This note concerns a nanobody against a target annotated only as a prophage protein. Residues are numbered sequentially along each chain shown.

Target sequence (possibly one domain of the protein): MYVKGKTVVNQLNFLASEKVTSFTQTVDNTNYNVQTDDLGHKIIPAGTIYPTNDAKAIGVTYNEVDVTNGKQPVAVIQEGWVLGQRLPVAPSADAIKAMTAIHFKDIDALTAAQDGQV

Starting nanobody, the first parent: QVQLVESGGGLVQAGGSLRLSCAASGSISGFNIMGWYRQAPGKQRELVAAIGSDGDTDYADSVKGRFTISRDNAKNTVYLQMNSLKPGDTAVYYCNLLQFRYGRVSDYWGQGTQVTVSS

The two are predicted to dock like this:
């Protein structure tokens, strides 16, 4: 039986504006934020700080990616307006500083939360 | 809506070459990533090559140096040049488009084209 898939993969809730600039990157199951879902699949959620949640951060992932069977392409948002509290992992202070073109609309709330981690 | 139509598959002897094409029709705008995946019988679908609208590419290790992905943005068409083909490259090859706009991610797949490499 022929099956043609056409799906909206995600509708993002962490964007404060639809205007973003994205670049192509690749991820696999060595990414720090790999999650295992109910079916045992290895998933990197949309909104993951890329490549790591530290001073090396360059942006946040636009799409969810299933890396169970190997590497996959991913869009990384390098410029845009973001709600950091809606990301799957809260951005670190170093990541926020490194991502100079990511504007956190909720920066005051993020800063308050991060003070408890210092 | 976007439709993807693959072409260029077929039967070829080991060591030979094929060029796959995937034409995307419909409204394509904004950042997007096109790619080729393959699935052999009894195996999971795997990435072969990907190319973003930004021109960045990546390849599965098993095809590096033998396969080349390219795209013609004016025609919304992606190509896979497959050289030095091996029997292990036998699979159905699927075109994929990820489209990123308006805070949404859309995932489109073609119907697939069979590539068979005889020894």
């Amino acid at each position: 039986m022929y099956v043609k898939g056409k799906t909206v993969v995600n509708q993002l809730n962490f964007l404060a504006s639809e205007k973003v600039t994205s670049f192509t990157q690749t991820v696999d199951n060595t990414n720090y934020n790999v999650q295992t879902d109910d079916l045992g699949h290895k998933i990197i959620p949309a909104g993951t700080i890329y490549p790591t949640n530290d001073a090396k951060a360059i942006g946040v992932t636009y799409n969810e990616v299933d890396v169970t069977n190997g590497k996959q392409p991913v869009a990384v948002i390098q410029e845009g307006w973001v709600l950091g509290q809606r990301l799957p992992v809260a951005p670190s202070a170093d990541a926020i500083k490194a991502m100079t073109a990511i504007h956190f609309k909720d920066i005051d709330a993020l800063t308050a939360a991060q003070d408890g981690q210092v | 809506q976007v439709q993807l139509v693959e072409s260029g598959g077929g039967l070829v002897q080991a060591g030979g070459s094929l060029r796959l094409s995937c034409a995307a029709s419909g409204s394509i705008s904004g950042f997007n990533i096109m790619g080729w995946y393959r699935q052999a019988p009894g195996k999971q679908r795997e990435l072969v090559a990907a190319i973003g609208s930004d021109g960045d590419t990546d390849y599965a290790d098993s095809v590096k140096g033998r396969f080349t992905i390219s795209r013609d943005n004016a025609k919304n068409t992606v190509y896979l040049q497959m050289n030095s083909l091996k029997p292990g490259d036998t699979a159905v090859y699927y075109c994929n488009l990820l489209q990123f706009r308006y805070g949404r991610v859309s995932d489109y797949w073609g119907q697939g084209t069979q590539v068979t490499v005889s020894s």

Every structure and ranking described here was computed by a structure prediction model, and none has been tested at the bench.

## Mutant 1: position 58

The first mutation was aspartate 58 to lysine, in CDR2 of the nanobody. The mutant ranked far worse, so the parent was kept. In the parent, Asp58 formed a salt bridge with target Lys71, and it hydrogen-bonded to and lay against target Thr26. The model gave no reliable placement for the mutant, so its new contacts are unknown. Charge offers a likely reason: lysine cannot form a salt bridge with another lysine, and the two positive groups would be expected to repel.

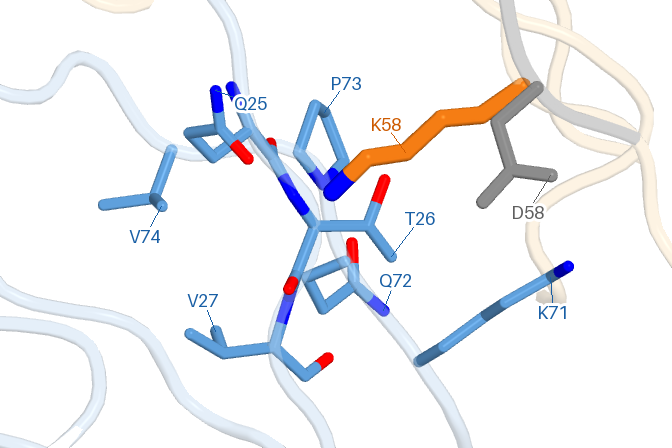
Aspartate 58 (gray) to lysine (orange), laid onto the parent's pose, with target residues including Thr26 and Lys71 in blue. The close-ups each come from a single predicted structure, whose polar contacts are dashed; the description keeps to bonds found in a majority of the models.

## Mutant 2: positions 33 and 52

This mutant combined isoleucine 33 to glycine in CDR1 with glycine 52 to asparagine in CDR2. It was predicted to weaken binding by a large margin, and the parent stayed in place. Ile33 had rested on target Thr24, Pro73 and Val74, whereas Gly52 had only a marginal contact with Thr24. No dependable pose was obtained for the mutant. Glycine has no side chain with which to cover the target's proline and valine, which may account for part of the loss, but the two mutations were not separated.

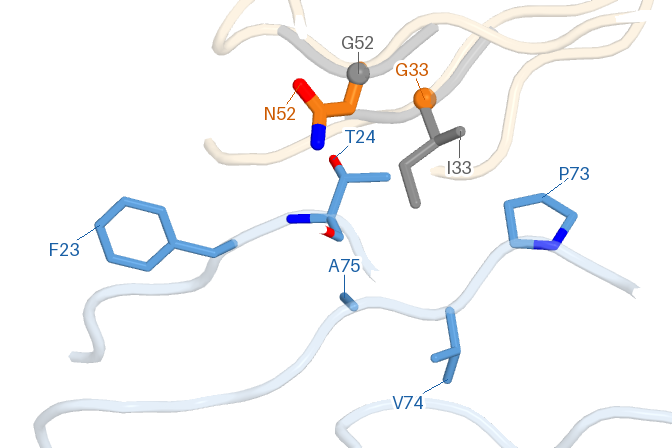
Isoleucine 33 to glycine and glycine 52 to asparagine, laid onto the parent's pose, near target Thr24, Pro73 and Val74.

## Mutant 3: position 31

Phenylalanine 31 to isoleucine, in CDR1, was a single mutation. The mutant was expected to be a weaker binder, a plain loss rather than a large one, and was not carried forward. Phe31 had lain across target Ser22, Phe23, Thr24 and Ala75. Ile31 made only slight contact with target Val20, Ser22, Tyr62 and Ala75, although the binder's Asp54 now touched target Phe23. Isoleucine is greasy but lacks an aromatic ring, and the smaller, non-aromatic side chain probably covered this patch less well.

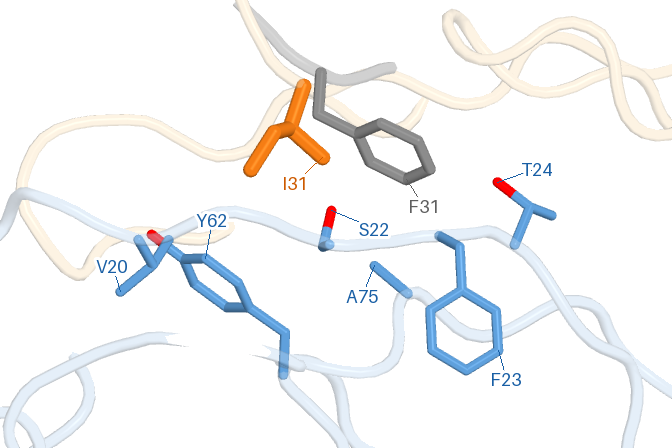
Phenylalanine 31 to isoleucine, beside target Ser22, Phe23, Thr24 and Ala75.

## Mutant 4: positions 31, 107 and 108

Here phenylalanine 31 to aspartate was joined by two CDR3 mutations, aspartate 107 to threonine and tyrosine 108 to asparagine. Together they ranked far worse, and the parent was retained. Before the change, Phe31 covered the patch around target Phe23, the backbone of Asp107 paired with that of target Thr7, and Tyr108 just reached target Lys6. The model could not place the mutant reliably. A charged aspartate is a poor replacement for an aromatic ring against Phe23 and Ala75, but the share owed to each mutation is unknown.

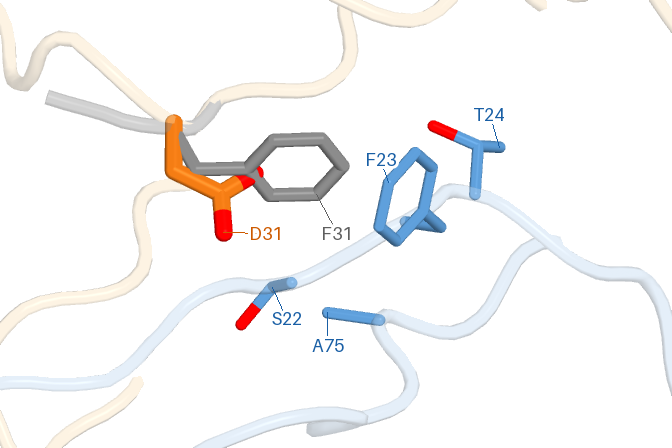
Phenylalanine 31 to aspartate, laid onto the parent's pose, near target Ser22, Phe23, Thr24 and Ala75.

## Mutant 5: positions 31, 54 and 100

Three mutations were made at once: phenylalanine 31 to alanine in CDR1, aspartate 54 to threonine in CDR2, and phenylalanine 100 to tyrosine in CDR3. The combination was predicted to be strongly harmful, leaving the parent unchanged. Phe31 had its broad contact with target Ser22, Phe23, Thr24 and Ala75; Asp54 hydrogen-bonded to both the backbone and the side chain of target Thr24; Phe100 lay on target Tyr62, Asn63 and Ala75. No trustworthy pose replaced these contacts. Alanine is much smaller than phenylalanine, a plausible contributor, but the result cannot be divided among the three.

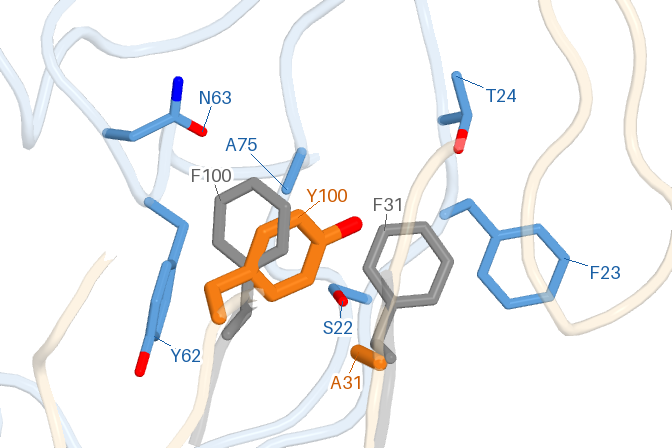
Phenylalanine 31 to alanine and phenylalanine 100 to tyrosine, near target Phe23, Tyr62, Asn63 and Ala75.

## Mutant 6: positions 100 and 102

Two CDR3 aromatics were exchanged for others: phenylalanine 100 to tryptophan and tyrosine 102 to phenylalanine. The mutant ranked far worse and was set aside. Phe100 had sat against target Tyr62, Asn63 and Ala75, and Tyr102 against target Glu18. The model found no convincing pose for the pair. Tryptophan is bulkier than phenylalanine and may not have been accommodated, while phenylalanine lacks tyrosine's polar hydroxyl; nothing in this mutant shows which change mattered more.

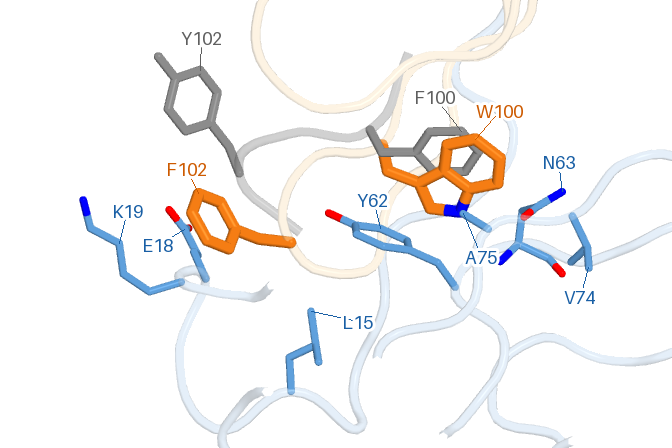
Phenylalanine 100 to tryptophan and tyrosine 102 to phenylalanine, laid onto the parent's pose, near target Glu18, Tyr62 and Asn63.

## Mutant 7: position 54

Aspartate 54 to phenylalanine was tested alone in CDR2. A plain loss was predicted, and the parent was kept. Asp54 had hydrogen-bonded to the side chain and the backbone of target Thr24. Phe54 gave up both bonds and instead lay against target Phe23. The added aromatic contact apparently did not repay the lost polar ones, since phenylalanine's side chain cannot form ordinary hydrogen bonds.

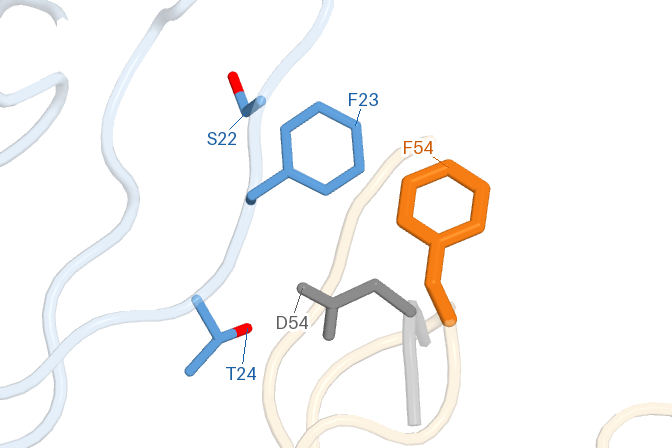
Aspartate 54 to phenylalanine, beside target Ser22, Phe23 and Thr24.

## Mutant 8: positions 105 and 106

Valine 105 to threonine and serine 106 to tyrosine were introduced together in CDR3. This mutant was predicted to strengthen binding and became the new parent. Val105 had paired through its backbone with target Asn10 and touched target Tyr62 and Asn63; Thr105 kept only the Asn63 contact. Ser106 had grazed target Val8 and Val9, whereas Tyr106 lay firmly on target Thr7. The backbone of the binder's Arg101 also gained a hydrogen bond to target Tyr62. Tyrosine's larger surface may have helped, but the two mutations were never tested apart.

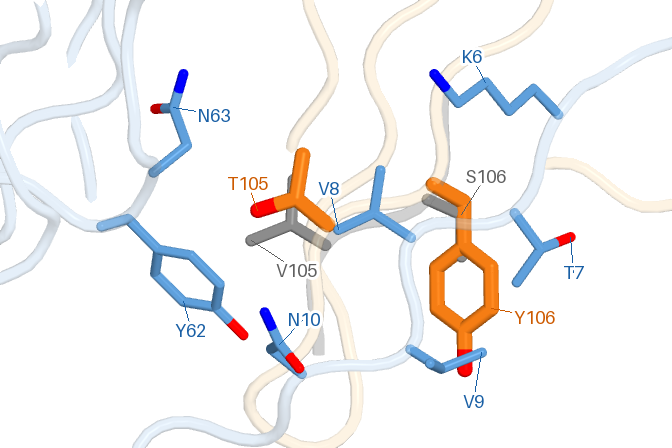
Valine 105 to threonine and serine 106 to tyrosine, near target Thr7, Val8, Val9, Asn10 and Asn63.

## Mutant 9: position 31

On the new parent, phenylalanine 31 was mutated to leucine. The mutant ranked worse, a plain loss, and was not adopted. Leu31 held on to target Ser22, Phe23 and Ala75 but lost the parent's contact with target Thr24. As with isoleucine earlier, a greasy side chain without a ring did not match phenylalanine, which suggests that aromatic character counts here as well as hydrophobicity.

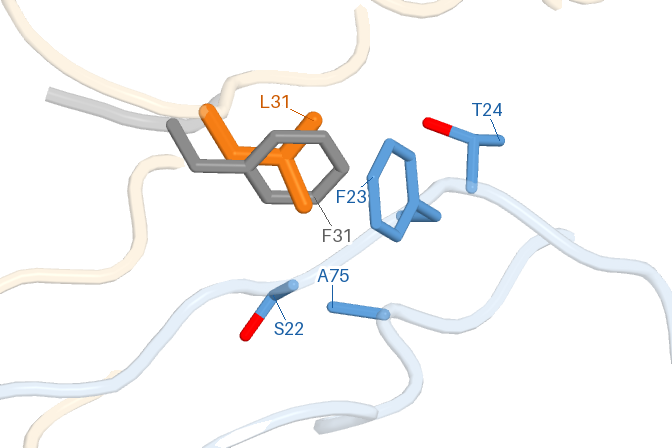
Phenylalanine 31 to leucine, beside target Ser22, Phe23, Thr24 and Ala75.

## Mutant 10: positions 31 and 103

Phenylalanine 31 to tryptophan was paired with glycine 103 to arginine in CDR3. A large loss was predicted, and the parent remained. Trp31 kept all of phenylalanine's contacts, and its side chain added a hydrogen bond to the backbone of target Ser22. Arg103 preserved the backbone pairing with target Leu12 and reached target Leu15, but it came near target Arg86, and the backbone hydrogen bond to target Tyr62 disappeared. Repulsion between the two arginines is one possible cause, although the tryptophan cannot be cleared of blame.

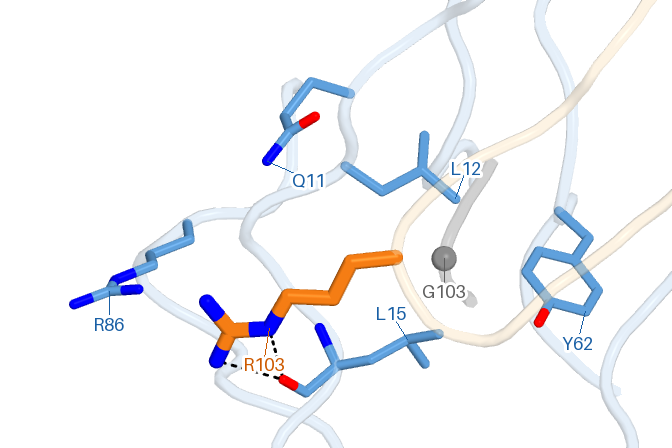
Glycine 103 to arginine, near target Leu12, Leu15, Tyr62 and Arg86.

## Mutant 11: position 100

Phenylalanine 100 to leucine was a single CDR3 mutation. It was predicted to be very harmful, and the parent was retained. Leu100 still touched target Tyr62 and Ala75 but no longer target Asn63, and the backbone hydrogen bond from the binder's Arg101 to Tyr62 was lost. Some contacts appeared elsewhere, including backbone pairing between Thr105 and target Asn10, without rescuing the ranking. The missing aromatic ring is the likeliest explanation, though the modest change in contacts does not fully account for so large a drop.

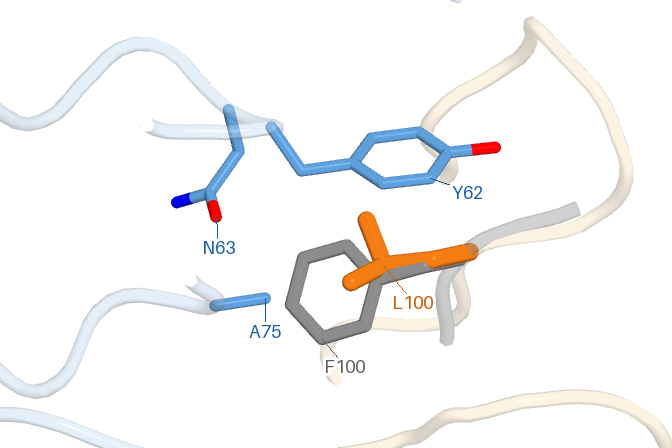
Phenylalanine 100 to leucine, beside target Tyr62, Asn63 and Ala75.

## Mutant 12: position 104

Arginine 104 to glycine, also in CDR3, was tried by itself. The mutant was expected to be a weaker binder by a plain margin, so the parent carried on. Arg104 had lain along target Gln11; Gly104 made only faint contact with target Thr7 and Tyr62. The neighboring Gly103 also lost its backbone hydrogen bonds to target Leu12 and Tyr62. Removing a long polar side chain left little to engage the polar Gln11, a probable source of the loss.

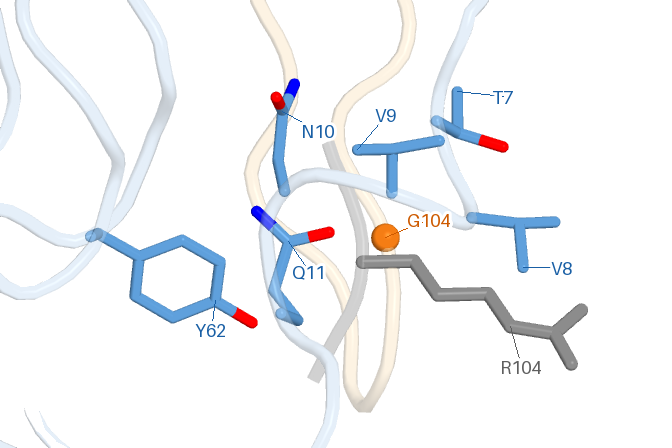
Arginine 104 to glycine, near target Thr7, Gln11 and Tyr62.

## Mutant 13: positions 54, 98 and 107

This triple mutant carried aspartate 54 to asparagine in CDR2, with leucine 98 to phenylalanine and aspartate 107 to asparagine in CDR3. It ranked far worse and was dropped. Asp54 had held target Thr24 through hydrogen bonds to its side chain and backbone, Leu98 had brushed target Asn63, and Asp107 had paired backbone to backbone with target Lys6. The model offered no secure pose. Asparagine is close to aspartate in size but has no charge; whether that mattered at either position cannot be told from this mixture.

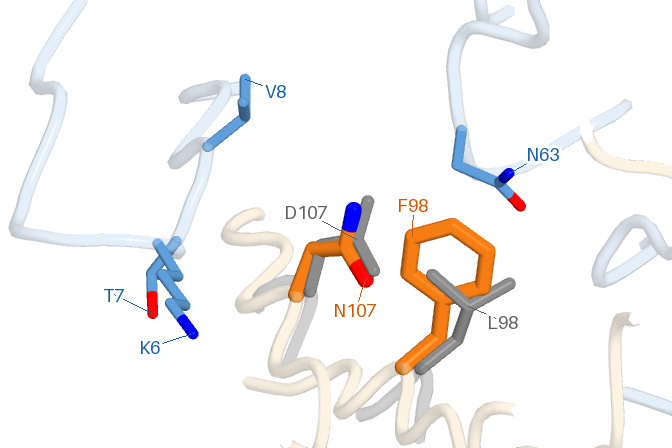
Leucine 98 to phenylalanine and aspartate 107 to asparagine, near target Lys6, Thr7 and Asn63.

## Mutant 14: position 56

Aspartate 56 to serine was a lone mutation in CDR2. It was predicted to be helpful, a plain gain, and the mutant became the parent. Asp56 had made only a passing contact with target Thr24, while Ser56 settled against it. A small, neutral side chain probably suits this spot beside threonine better than a charged one that formed no listed polar bond.

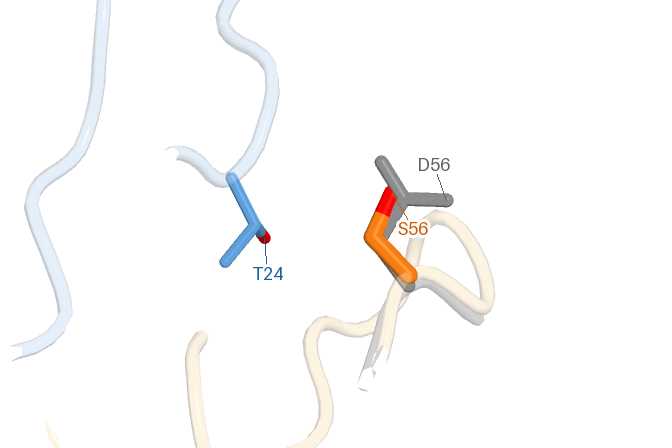
Aspartate 56 to serine, beside target Thr24.

## Mutant 15: positions 52, 103 and 104

Glycine 52 to tyrosine in CDR2 was combined with glycine 103 to phenylalanine and arginine 104 to isoleucine in CDR3. The mutant ranked far worse, and the parent was kept. Gly103 had made backbone hydrogen bonds to target Leu12 and Tyr62, Arg104 had lain on target Gln11, and Gly52 had hardly met the target. No reliable pose was produced. Isoleucine would be a poor partner for polar Gln11, in keeping with the loss seen with glycine 104, but the other two mutations may have contributed.

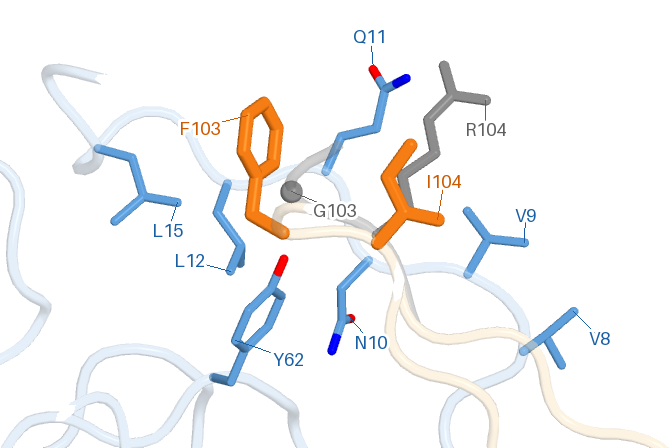
Glycine 103 to phenylalanine and arginine 104 to isoleucine, near target Gln11, Leu12 and Tyr62.

## Mutant 16: position 107

Aspartate 107 to glutamine was made alone in CDR3. It was predicted to be harmless, ranking about level with the parent, which was not replaced. Both residues paired through the backbone with target Thr7; only the aspartate's side-chain contact with Thr7 was lost. Since the backbone pairing does not rely on the side chain, its survival may explain the small effect.

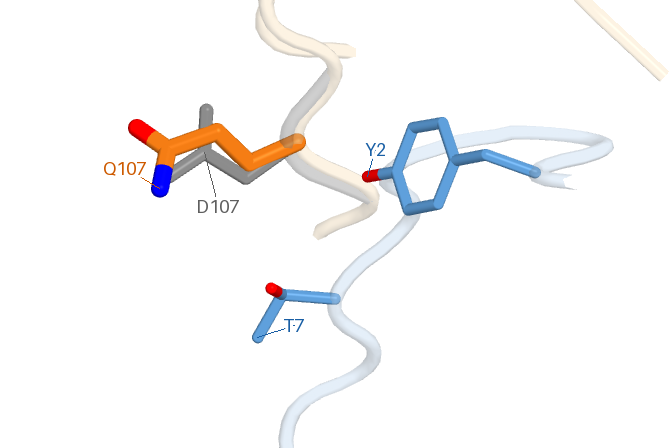
Aspartate 107 to glutamine, beside target Tyr2 and Thr7.

## Mutant 17: positions 57, 103 and 107

Threonine 57 to alanine in CDR2 was joined by glycine 103 to tyrosine and aspartate 107 to glutamine in CDR3. The mutant ranked better, a plain gain, and became the parent. Position 57 had no steady target contact before or after. Tyr103 kept the backbone pairing with target Leu12, lay on target Leu15, Ser17 and Glu18, and bonded through its side chain to the backbone of Glu18. Gln107 kept its pairing with Thr7 and touched target Val9. Elsewhere, the binder's Asp61 formed a salt bridge with target Lys71. Glutamine 107 alone had been neutral, so tyrosine's new contacts are a reasonable explanation, but tyrosine 103 and alanine 57 were not isolated.

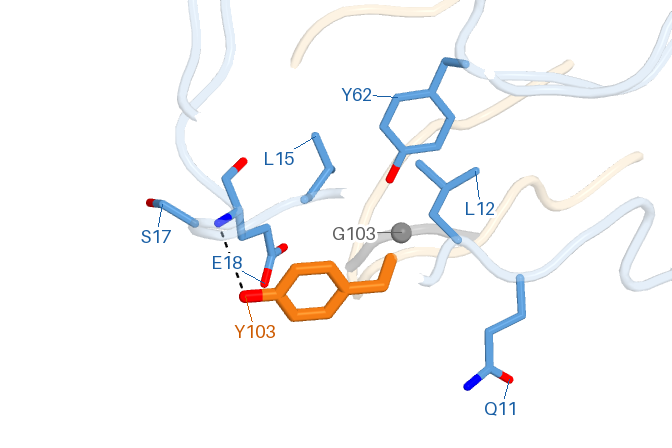
Glycine 103 to tyrosine, near target Leu12, Leu15, Ser17 and Glu18.

## Mutant 18: positions 54 and 56

Aspartate 54 to isoleucine and serine 56 to tyrosine were introduced together in CDR2. The pair was predicted to weaken binding greatly, and the parent stood. Ile54 kept the contact with target Phe23 but lost both hydrogen bonds to target Thr24; Tyr56 rested on Thr24. In CDR3, Arg104 lost its hydrogen bonds to target Gln11 and Tyr62. Isoleucine cannot replace aspartate's polar bonds, a likely part of the loss, while the effect of tyrosine 56 remains unresolved.

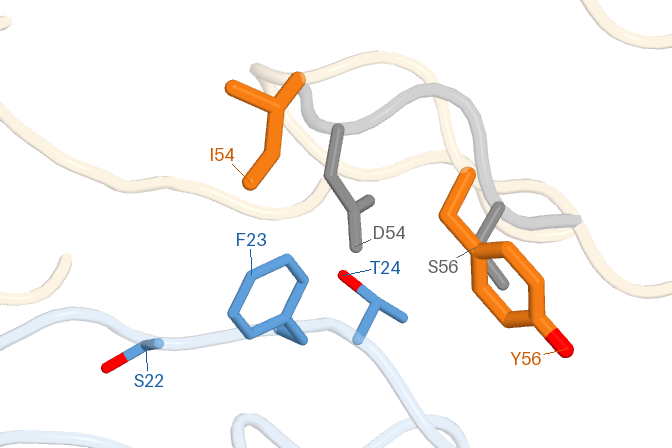
Aspartate 54 to isoleucine and serine 56 to tyrosine, beside target Ser22, Phe23 and Thr24.

## Final design

The best design overall was mutant 17, which ranked far better than the starting nanobody. It carried threonine 105, tyrosine 106, serine 56, alanine 57, tyrosine 103 and glutamine 107.

Final nanobody: QVQLVESGGGLVQAGGSLRLSCAASGSISGFNIMGWYRQAPGKQRELVAAIGSDGSADYADSVKGRFTISRDNAKNTVYLQMNSLKPGDTAVYYCNLLQFRYYRTYQYWGQGTQVTVSS

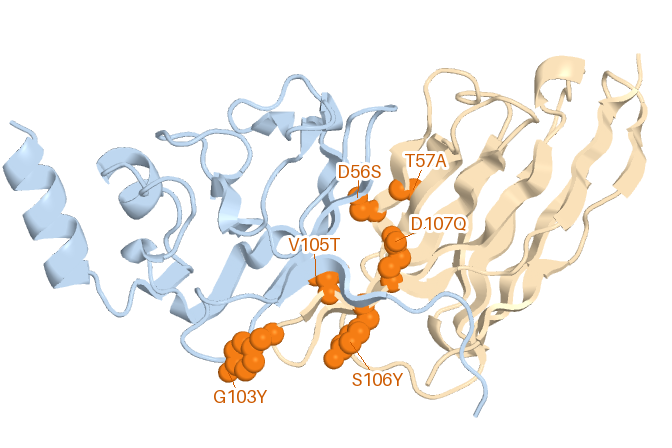
The whole final complex, with the target in pale blue, the nanobody in pale orange, and the side chains that differ from the start as orange spheres.

## What this target wants from a binder

The predictions favor an aromatic anchor at each end of the site. Phenylalanine 31 suited the patch of target Ser22, Phe23, Thr24 and Ala75; isoleucine and leucine were both weaker in the model. Phenylalanine 100 suited target Tyr62, Asn63 and Ala75, and leucine there was costly. Tryptophan and tyrosine at 100, like tryptophan at 31, failed only in combinations, so they remain doubtful rather than excluded.

Between these anchors, CDR2 is favored to be polar. Aspartate 54 should keep its hydrogen bonds to target Thr24, which greasy replacements gave up. A small neutral serine is preferred at 56. An acid at 58 matches target Lys71, and a positive charge there is best avoided. Isoleucine 33 appears to be a useful greasy contact for target Pro73 and Val74, though it was tested only alongside another mutation.

In CDR3, arginine 104 is favored over glycine for reaching target Gln11. Tyrosines at 103 and 106 came with predicted gains, but always in company. Arginine at 103 is a doubtful choice because target Arg86 lies close by. Position 107 seems tolerant of glutamine as long as its backbone pairing with the target strand persists.